Engineer: The target is a bacterial RNA 2',3'-cyclic phosphodiesterase, and the site spans a helix and neighboring strands. The binder is a nanobody, numbered sequentially along its chain.

Target sequence: MRLFVAIPVPENIRDDLVRVSSGVRGARWVRPEGMHITLFFCGETTRDQARDLDQELSEISIPQFDLKCDGFGYFERGTQIKSIWAGIEGNTTLGYLHGRVESAAVKAGFEREARKYKPHITLARLKQARATDVGQWIEQHDTIATPPFTVDRFTLFRSHLAREGAMYEPLVDYELMDNQ

Starting binder: QVQLVESGGGSVQAGGSLRLSCAASGRTLSRYNMAWFRQAPGKERENVAVIGWSRGSTYYAESVKGRFTISRDNAKNTVYLQMNSLKPEDTAVYYCAASAANRRVFGLAELYDYWGQGTQVTVSS

This is the structural model for those sequences.
């Protein structure tokens, strides 16, 4: 089974992001249910590995915190733009949570990600998009603001490929501590 | 240790209703996420419904959505599954399960810490 650990995006933020999710030719726009902030990609995982990972993740204990989206960007491979995303405003607690989740995954036998963590919400996947179209889309939306949102949990997801794209099934929610 | 005991199973005609109960002893359920699973002969055990402890959120398998309702009564240390509009396909042994606080387990039976012995539900056409 294919697993990843992520923060689910609240409905009001998903609704705001859906409103801008159009206007690039060749884009496959992510459905609201597929919007998340990835903490760790596990990849192909056995049931025993999933149990070990769940054990380590369940030991993480941090307070709830707020995040805010911060602009739009893209990732590329070579000269091809592969995705469009919403950025996340810098947050020390998010960086700490990511570090704890990555350490938990490594203790469960997964490999540490070599690339620097860049928190984001993927909005579109691209196969043959023109860079000028992506650049124009980003400029058109450079003043979009969404409200802050509370992170109250992170989730172990299973993903599988379906006709309409990737499907995400929550397996476990790990609750963060109340701030009150 | 938590001990879980299911009750309320039985035989019913298609379209009928049953209410399953899961009573806990040894510890209070108020800090556990609770689920119902079922297993038909020759099939794998499957998740039916989940109820969280802190937020009371629920999850249902697609095959039972709109027909089944999970609920809990912390004062009685009991979890319920109300099953309406029963079909022959709902025939199975139904199991109550619990997972530790600070996490809710929706899938993977392997992640549940405690299990009941099961109660038989039979739905005839």
């Amino acid at each position: 089974m294919r697993l990843f650990v992520a923060i689910p995006v609240p409905e009001n933020i998903r609704d705001d992001l859906v409103r801008v999710s159009s206007g690039v030719r060749g884009a496959r726009w992510v459905r609201p249910e597929g919007m998340h902030i990835t903490l760790f990609f596990c990849g192909e995982t056995t049931r025993d590995q999933a149990r070990d990972l769940d054990q380590e993740l369940s030991e993480i204990s941090i307070p709830q915190f707020d995040l805010k989206c911060d602009g739009f960007g893209y990732f590329e491979r070579g000269t091809q733009i592969k995705s469009i995303w919403a950025g996340i405003e810098g947050n020390t607690t998010l960086g700490y949570l990511h570090g704890r989740v990555e350490s938990a995954a490594v203790k469960a036998g997964f490999e540490r990600e070599a690339r620097k963590y860049k928190p984001h919400i993927t909005l579109a996947r691209l196969k043959q998009a023109r860079a000028t179209d992506v650049g124009q889309w980003i400029e058109q939306h450079d003043t979009i603001a969404t409200p802050p949102f509370t992170v109250d949990r992170f989730t172990l997801f299973r993903s599988h490929l379906a006709r309409e794209g990737a499907m995400y099934e929550p397996l476990v929610d790990y609750e963060l501590m109340d701030n009150q | 240790q938590v001990q879980l005991v299911e009750s309320g199973g039985g035989s019913v005609q298609a379209g009928g209703s049953l209410r399953l109960s899961c009573a806990a002893s040894g510890r209070t359920l108020s800090r556990y996420n609770m689920a119902w699973f079922r297993q038909a002969p020759g099939k794998e055990r499957e998740n039916v419904a989940v109820i969280g402890w802190s937020r009371g959120s629920t999850y249902y398998a697609e095959s039972v959505k709109g027909r089944f309702t999970i609920s809990r009564d912390n004062a009685k240390n009991t979890v319920y599954l109300q099953m309406n509009s029963l079909k022959p396909e709902d025939t199975a042994v139904y199991y109550c399960a619990a997972s530790a606080a600070n996490r809710r387990v929706f899938g993977l039976a392997e992640l549940y810490d405690y299990w009941g012995q099961g109660t038989q539900v039979t739905v005839s056409s």

Analyst: Every structure here is a model of the complex, and every binding outcome is a prediction rather than a measurement.

Engineer: The first trial puts isoleucine in place of Leu108, which sits in the binder's CDR3 loop against target Met1 and Leu171. Does it disrupt association?

Analyst: Yes, predicted association is disrupted, so leucine stays. No reliable pose emerges; branching next to the backbone may fit poorly here.

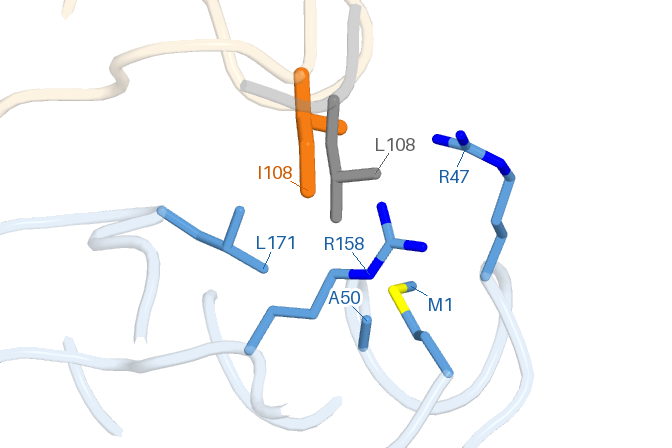
Isoleucine (orange) in place of Leu108 (gray), with target residues including Met1 and Leu171 in blue. The close-ups each come from a single predicted structure, whose polar contacts are dashed; the description keeps to bonds found in a majority of the models.

Engineer: CDR3's Arg104 forms salt bridges with target Asp173 and Glu175, shares a backbone hydrogen bond with Asp173, and lies near target Arg153. Is asparagine in its place expected to increase affinity?

Analyst: Yes, an increase is expected, and this becomes the working design. Asparagine keeps the backbone bond and hydrogen-bonds to Glu175. Relief from Arg153's positive charge probably outweighs the lost salt bridges.

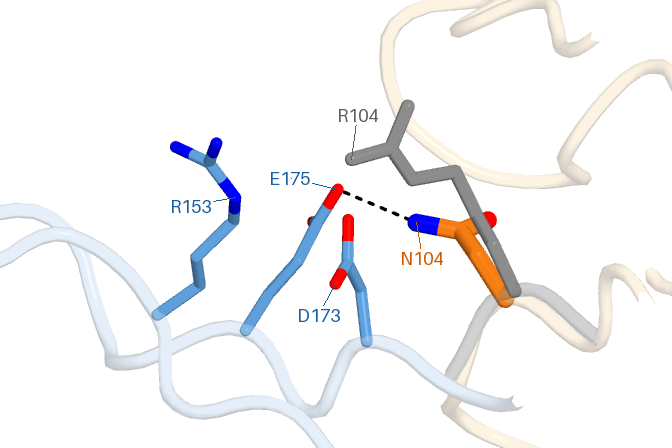
Asparagine in place of Arg104, with target Arg153, Asp173 and Glu175.

Engineer: With glutamine in place of that Asn104, the partner of Asp173 and Glu175, is the binder stronger or weaker?

Analyst: Neither; it is predicted to be about on par, and asparagine stays. Glutamine keeps only the backbone bond, suggesting that the Glu175 bond matters little.

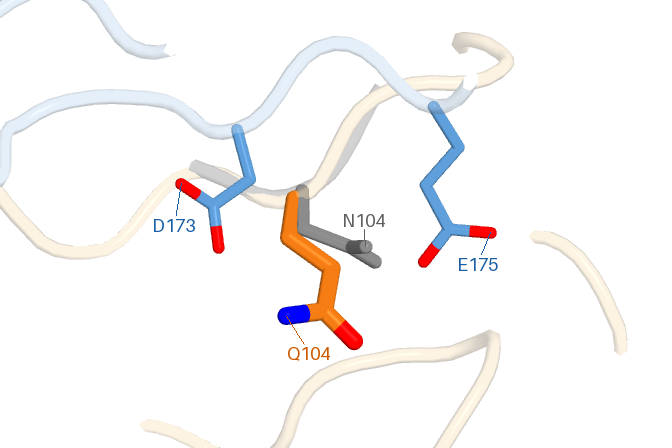
Glutamine in place of Asn104, with target Asp173 and Glu175.

Engineer: CDR3's Ala101 has no persistent target contact. Is glycine in its place likely to hurt the interaction?

Analyst: No, it is predicted to help, and it joins the working design. Glycine makes no lasting contact either, so the contacts don't explain the gain.

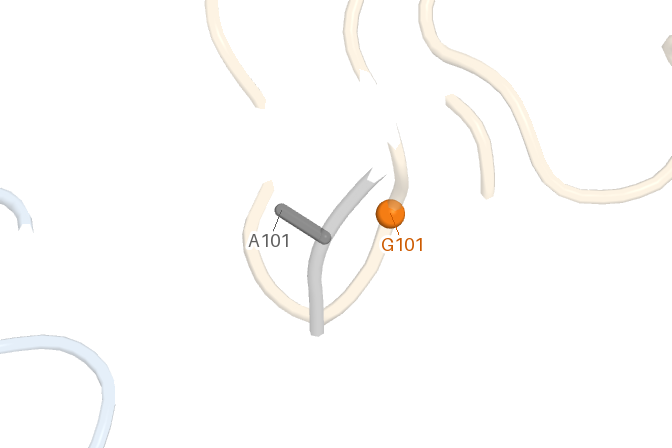
Glycine in place of Ala101, with no target residue near enough to draw.

Engineer: Next come arginine in place of CDR2's Ser54 and, in CDR3, phenylalanine in place of Arg103, arginine in place of Asn104 and asparagine in place of Leu111. Ser54, like Asn104, bonds to target Glu175. Arg103 forms a salt bridge with target Asp54 and rests on target Val172 and Tyr174, while Leu111 meets target Arg51 and Asp54. Does this outperform the working design?

Analyst: No, it underperforms badly in the predictions and is dropped, with no dependable pose. Losing the salt bridge or restoring repulsion could contribute, but no substitution is isolated.

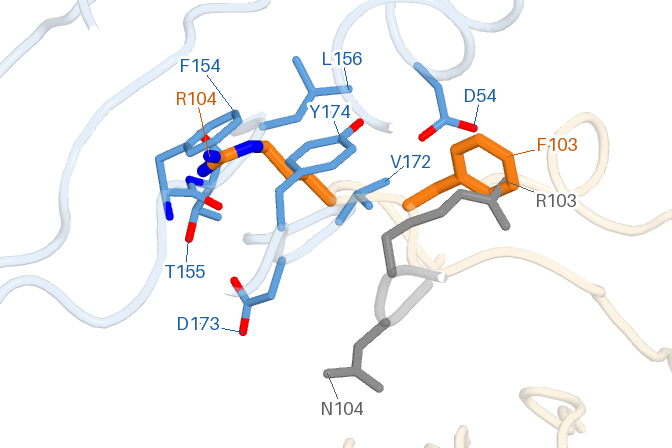
Phenylalanine in place of Arg103 and arginine in place of Asn104, overlaid on the earlier pose with target Asp54, Val172 and Tyr174.

Engineer: CDR3's Phe106 lies against target Pro170, Leu171 and Asp173, bonding backbone to backbone with Leu171. Does tyrosine in its place disrupt association?

Analyst: No, modelled association is essentially unaffected, and phenylalanine stays. Tyrosine preserves those contacts and adds a hydrogen bond to Asp173, which may only repay the cost of shedding water.

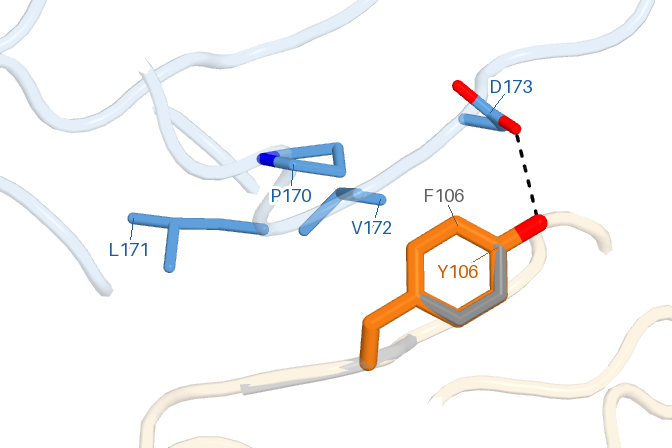
Tyrosine in place of Phe106, with target Pro170 through Asp173.

Engineer: Now take leucine in place of CDR2's Arg55 and, in CDR3, threonine in place of Asn102 and tyrosine in place of both Asn104 and Glu110. Arg55 has no stable contact, Asn102 grazes target Ser58, Asn104 bonds to target Asp173 and Glu175, and Glu110 forms a salt bridge with target Arg47. Is affinity expected to increase?

Analyst: No, a large decrease is expected, so none is kept. The pose is uncertain; lost charge pairing or crowding by the rings might be responsible.

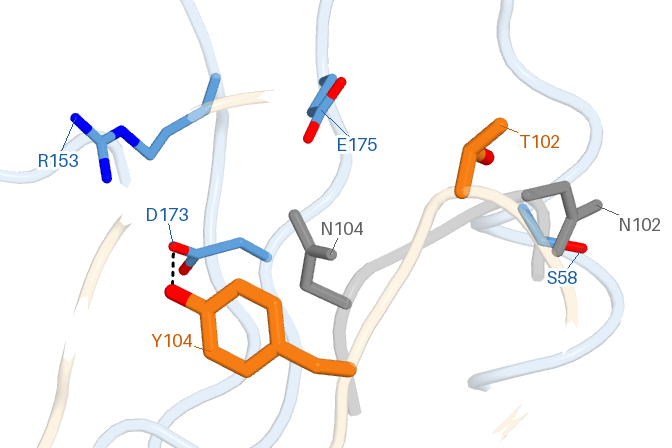
Tyrosine in place of Asn104 and threonine in place of Asn102, with target Ser58, Arg153, Asp173 and Glu175.

Engineer: What about histidine alone in place of Arg103, which contacts target Asp54, Val172 and Tyr174: stronger or weaker?

Analyst: Far weaker, by prediction, so arginine stays. There is no trustworthy pose, but histidine, shorter and mostly neutral, probably cannot sustain the salt bridge.

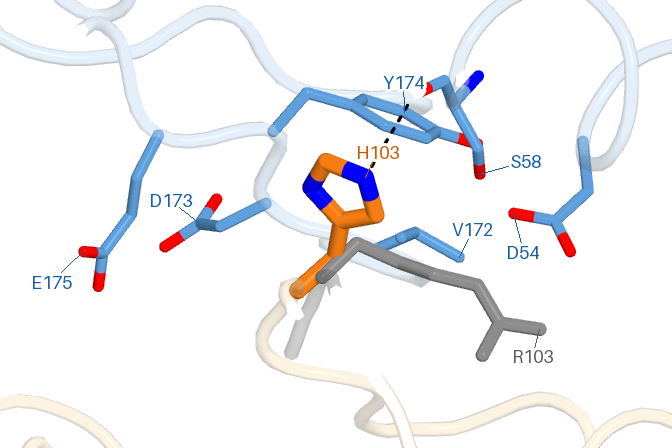
Histidine in place of Arg103, with target Asp54, Val172 and Tyr174.

Engineer: Is glutamine in place of Arg103, facing those same partners, likely to hurt?

Analyst: Yes, it is predicted to hurt greatly and is discarded. No clear pose forms. Glutamine can donate hydrogen bonds, so polarity without arginine's charge and reach seems insufficient.

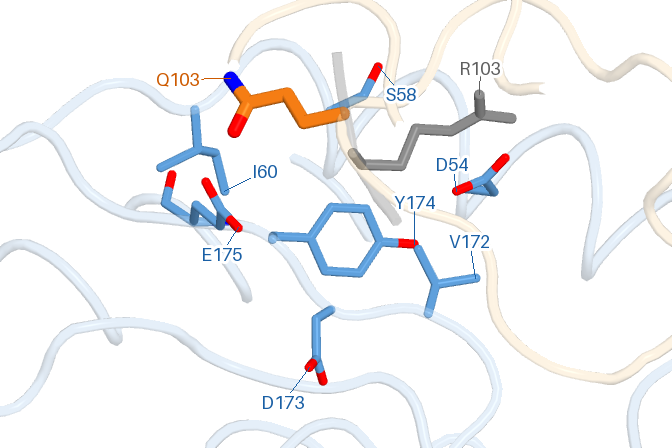
Glutamine in place of Arg103, with target Asp54, Ser58, Val172 and Tyr174.

Engineer: Consider leucine in place of both CDR2's Tyr59 and CDR3's Gly107, asparagine in place of Arg103 and phenylalanine in place of Leu111. Tyr59 hydrogen-bonds to target Glu169, Gly107 pairs with the backbone of target Leu171, and the other two both contact target Asp54. Does this outperform the working design?

Analyst: No, its computed binding falls far short, and it is set aside. Without a credible pose the cause is unclear, though removing Arg103 could suffice.

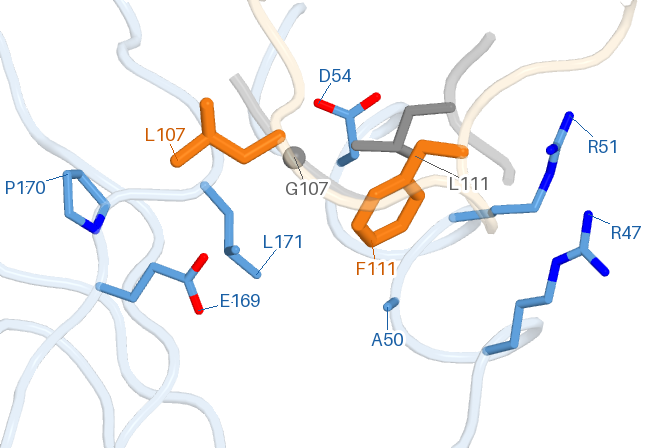
Phenylalanine in place of Leu111 and leucine in place of Gly107, with target Arg51, Asp54 and Leu171.

Engineer: Consider serine in place of CDR1's Thr28, threonine in place of Asn104, alanine in place of Leu108 and phenylalanine in place of Leu111. Thr28 makes no regular contact. On the target, Asn104 touches Asp173 and Glu175, Leu108 touches Met1 and Leu171, and Leu111 touches Arg51 and Asp54. Is association disrupted?

Analyst: No, predicted association is promoted, and all four enter the working design. Phe111 spans helix and strands, contacting target Ala50, Asp54, Leu156, Leu171 and Val172. Thr104 keeps the backbone bond, Ala108 just brushes Leu171, and Ser28 remains uninvolved. Binder Glu110 gains contact with target Met1, while binder Ser54 and Gly107 lose their hydrogen bonds. Alanine may make room for the ring to cover hydrophobic surface, though no single substitution can be credited.

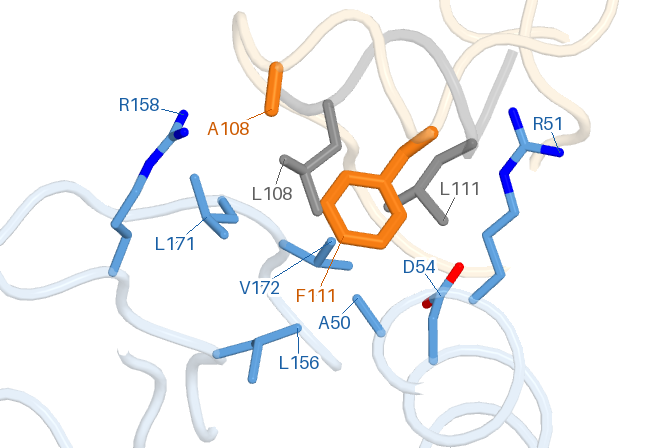
Phenylalanine in place of Leu111 and alanine in place of Leu108, with target Ala50, Leu156, Leu171 and Val172.

Engineer: Next are glutamine in place of Asn102, asparagine in place of Phe106, methionine in place of Ala108 and lysine in place of Phe111. Asn102 and Ala108 skim target Ser58 and Leu171 respectively, while both rings cover target Leu171 and Val172. Stronger or weaker?

Analyst: Much weaker in the predictions, so the working design stands. The pose is unresolved; exchanging both rings for polar side chains plausibly sacrifices hydrophobic packing.

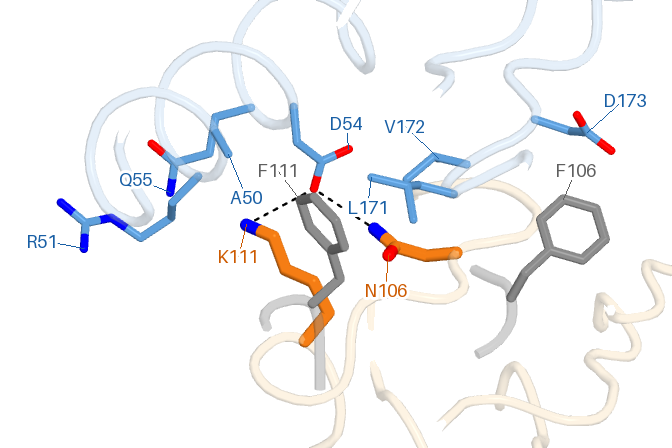
Lysine in place of Phe111 and asparagine in place of Phe106, with target Asp54, Leu171 and Val172.

Engineer: Another trial has isoleucine in place of Arg103, asparagine in place of Thr104, tyrosine in place of Phe106 and threonine in place of Ala108. These line the target strand from Pro170 to Tyr174, with Arg103 also reaching Asp54. Is that likely to hurt?

Analyst: Yes, severe harm is predicted, and nothing carries forward. No convincing pose appears. Asn104 and Tyr106 are tolerated in earlier trials, so suspicion falls on the missing arginine and perhaps the branched Thr108.

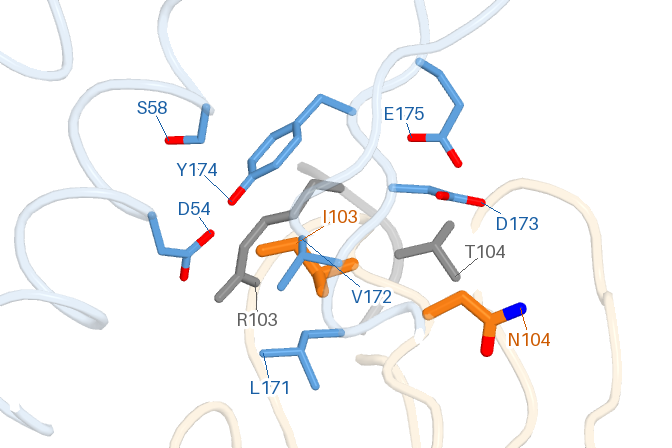
Isoleucine in place of Arg103 and asparagine in place of Thr104, overlaid on the earlier pose with target Asp54, Asp173 and Tyr174.

Engineer: Take leucine in place of Arg103, tryptophan in place of Phe106, arginine in place of Ala108 and methionine in place of Phe111. Between them, the old residues contact target Asp54, Leu171, Val172 and their neighbors. Does this outperform the working design?

Analyst: No, modelled binding is far poorer, and the variant is dropped. Its placement is uncertain, but leucine cannot form the salt bridge, and the bulkier newcomers may crowd the strand.

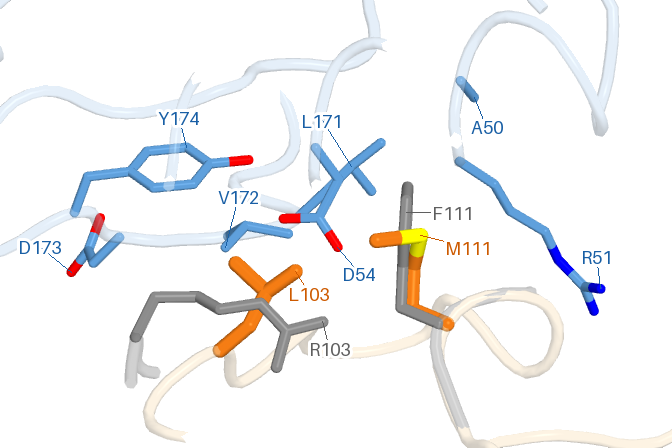
Leucine in place of Arg103 and methionine in place of Phe111, overlaid on the earlier pose with target Ala50, Asp54 and Val172.

Engineer: Now take lysine in place of Arg103, tyrosine in place of both Thr104 and Phe111, and aspartate in place of CDR3's Val105. On the target, Arg103 pairs with Asp54, Thr104 bonds to Asp173, Val105 grazes Leu171, and Phe111 covers the patch around Leu156. Is association disrupted?

Analyst: Yes, predicted association is heavily disrupted, with no settled pose, so none is kept. Lysine may not reproduce arginine's geometry, or the added polar groups may suit hydrophobic surface poorly; this trial cannot separate them.

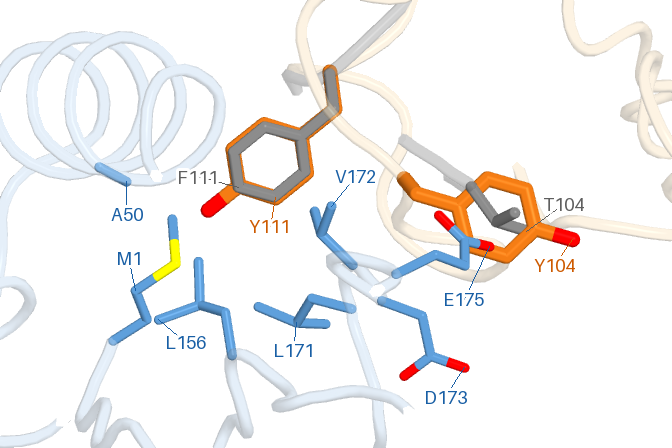
Tyrosine in place of both Phe111 and Thr104, overlaid on the earlier pose with target Ala50, Leu156, Leu171 and Asp173.

Engineer: Which design is best overall?

Analyst: The one carrying Ser28, Gly101, Thr104, Ala108 and Phe111. Its interface is confidently modelled, and its predicted binding is far better than the starting binder's.

Final binder: QVQLVESGGGSVQAGGSLRLSCAASGRSLSRYNMAWFRQAPGKERENVAVIGWSRGSTYYAESVKGRFTISRDNAKNTVYLQMNSLKPEDTAVYYCAASAGNRTVFGAAEFYDYWGQGTQVTVSS

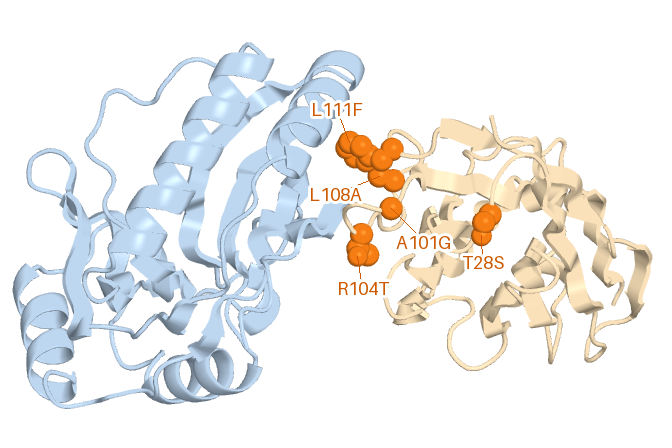
The final complex, with the target pale blue, the binder pale orange and side chains that differ from the start as orange spheres.

Engineer: What does this target want from a binder?

Analyst: The predictions favor a CDR3 whose backbone pairs with target Leu171 and Asp173. They favor arginine at binder position 103 for target Asp54, phenylalanine or tyrosine at 106 along the strand, and a hydrophobic residue at 111, with phenylalanine alongside Ala108 in the best design. A modest, neutral polar side chain suits 104, glycine suits 101, and Glu110 rests against target Met1 and Arg47. They disfavor replacing Arg103, putting positive charge at 104 near target Arg153, isoleucine at 108 and, less certainly, trading the two rings for polar side chains.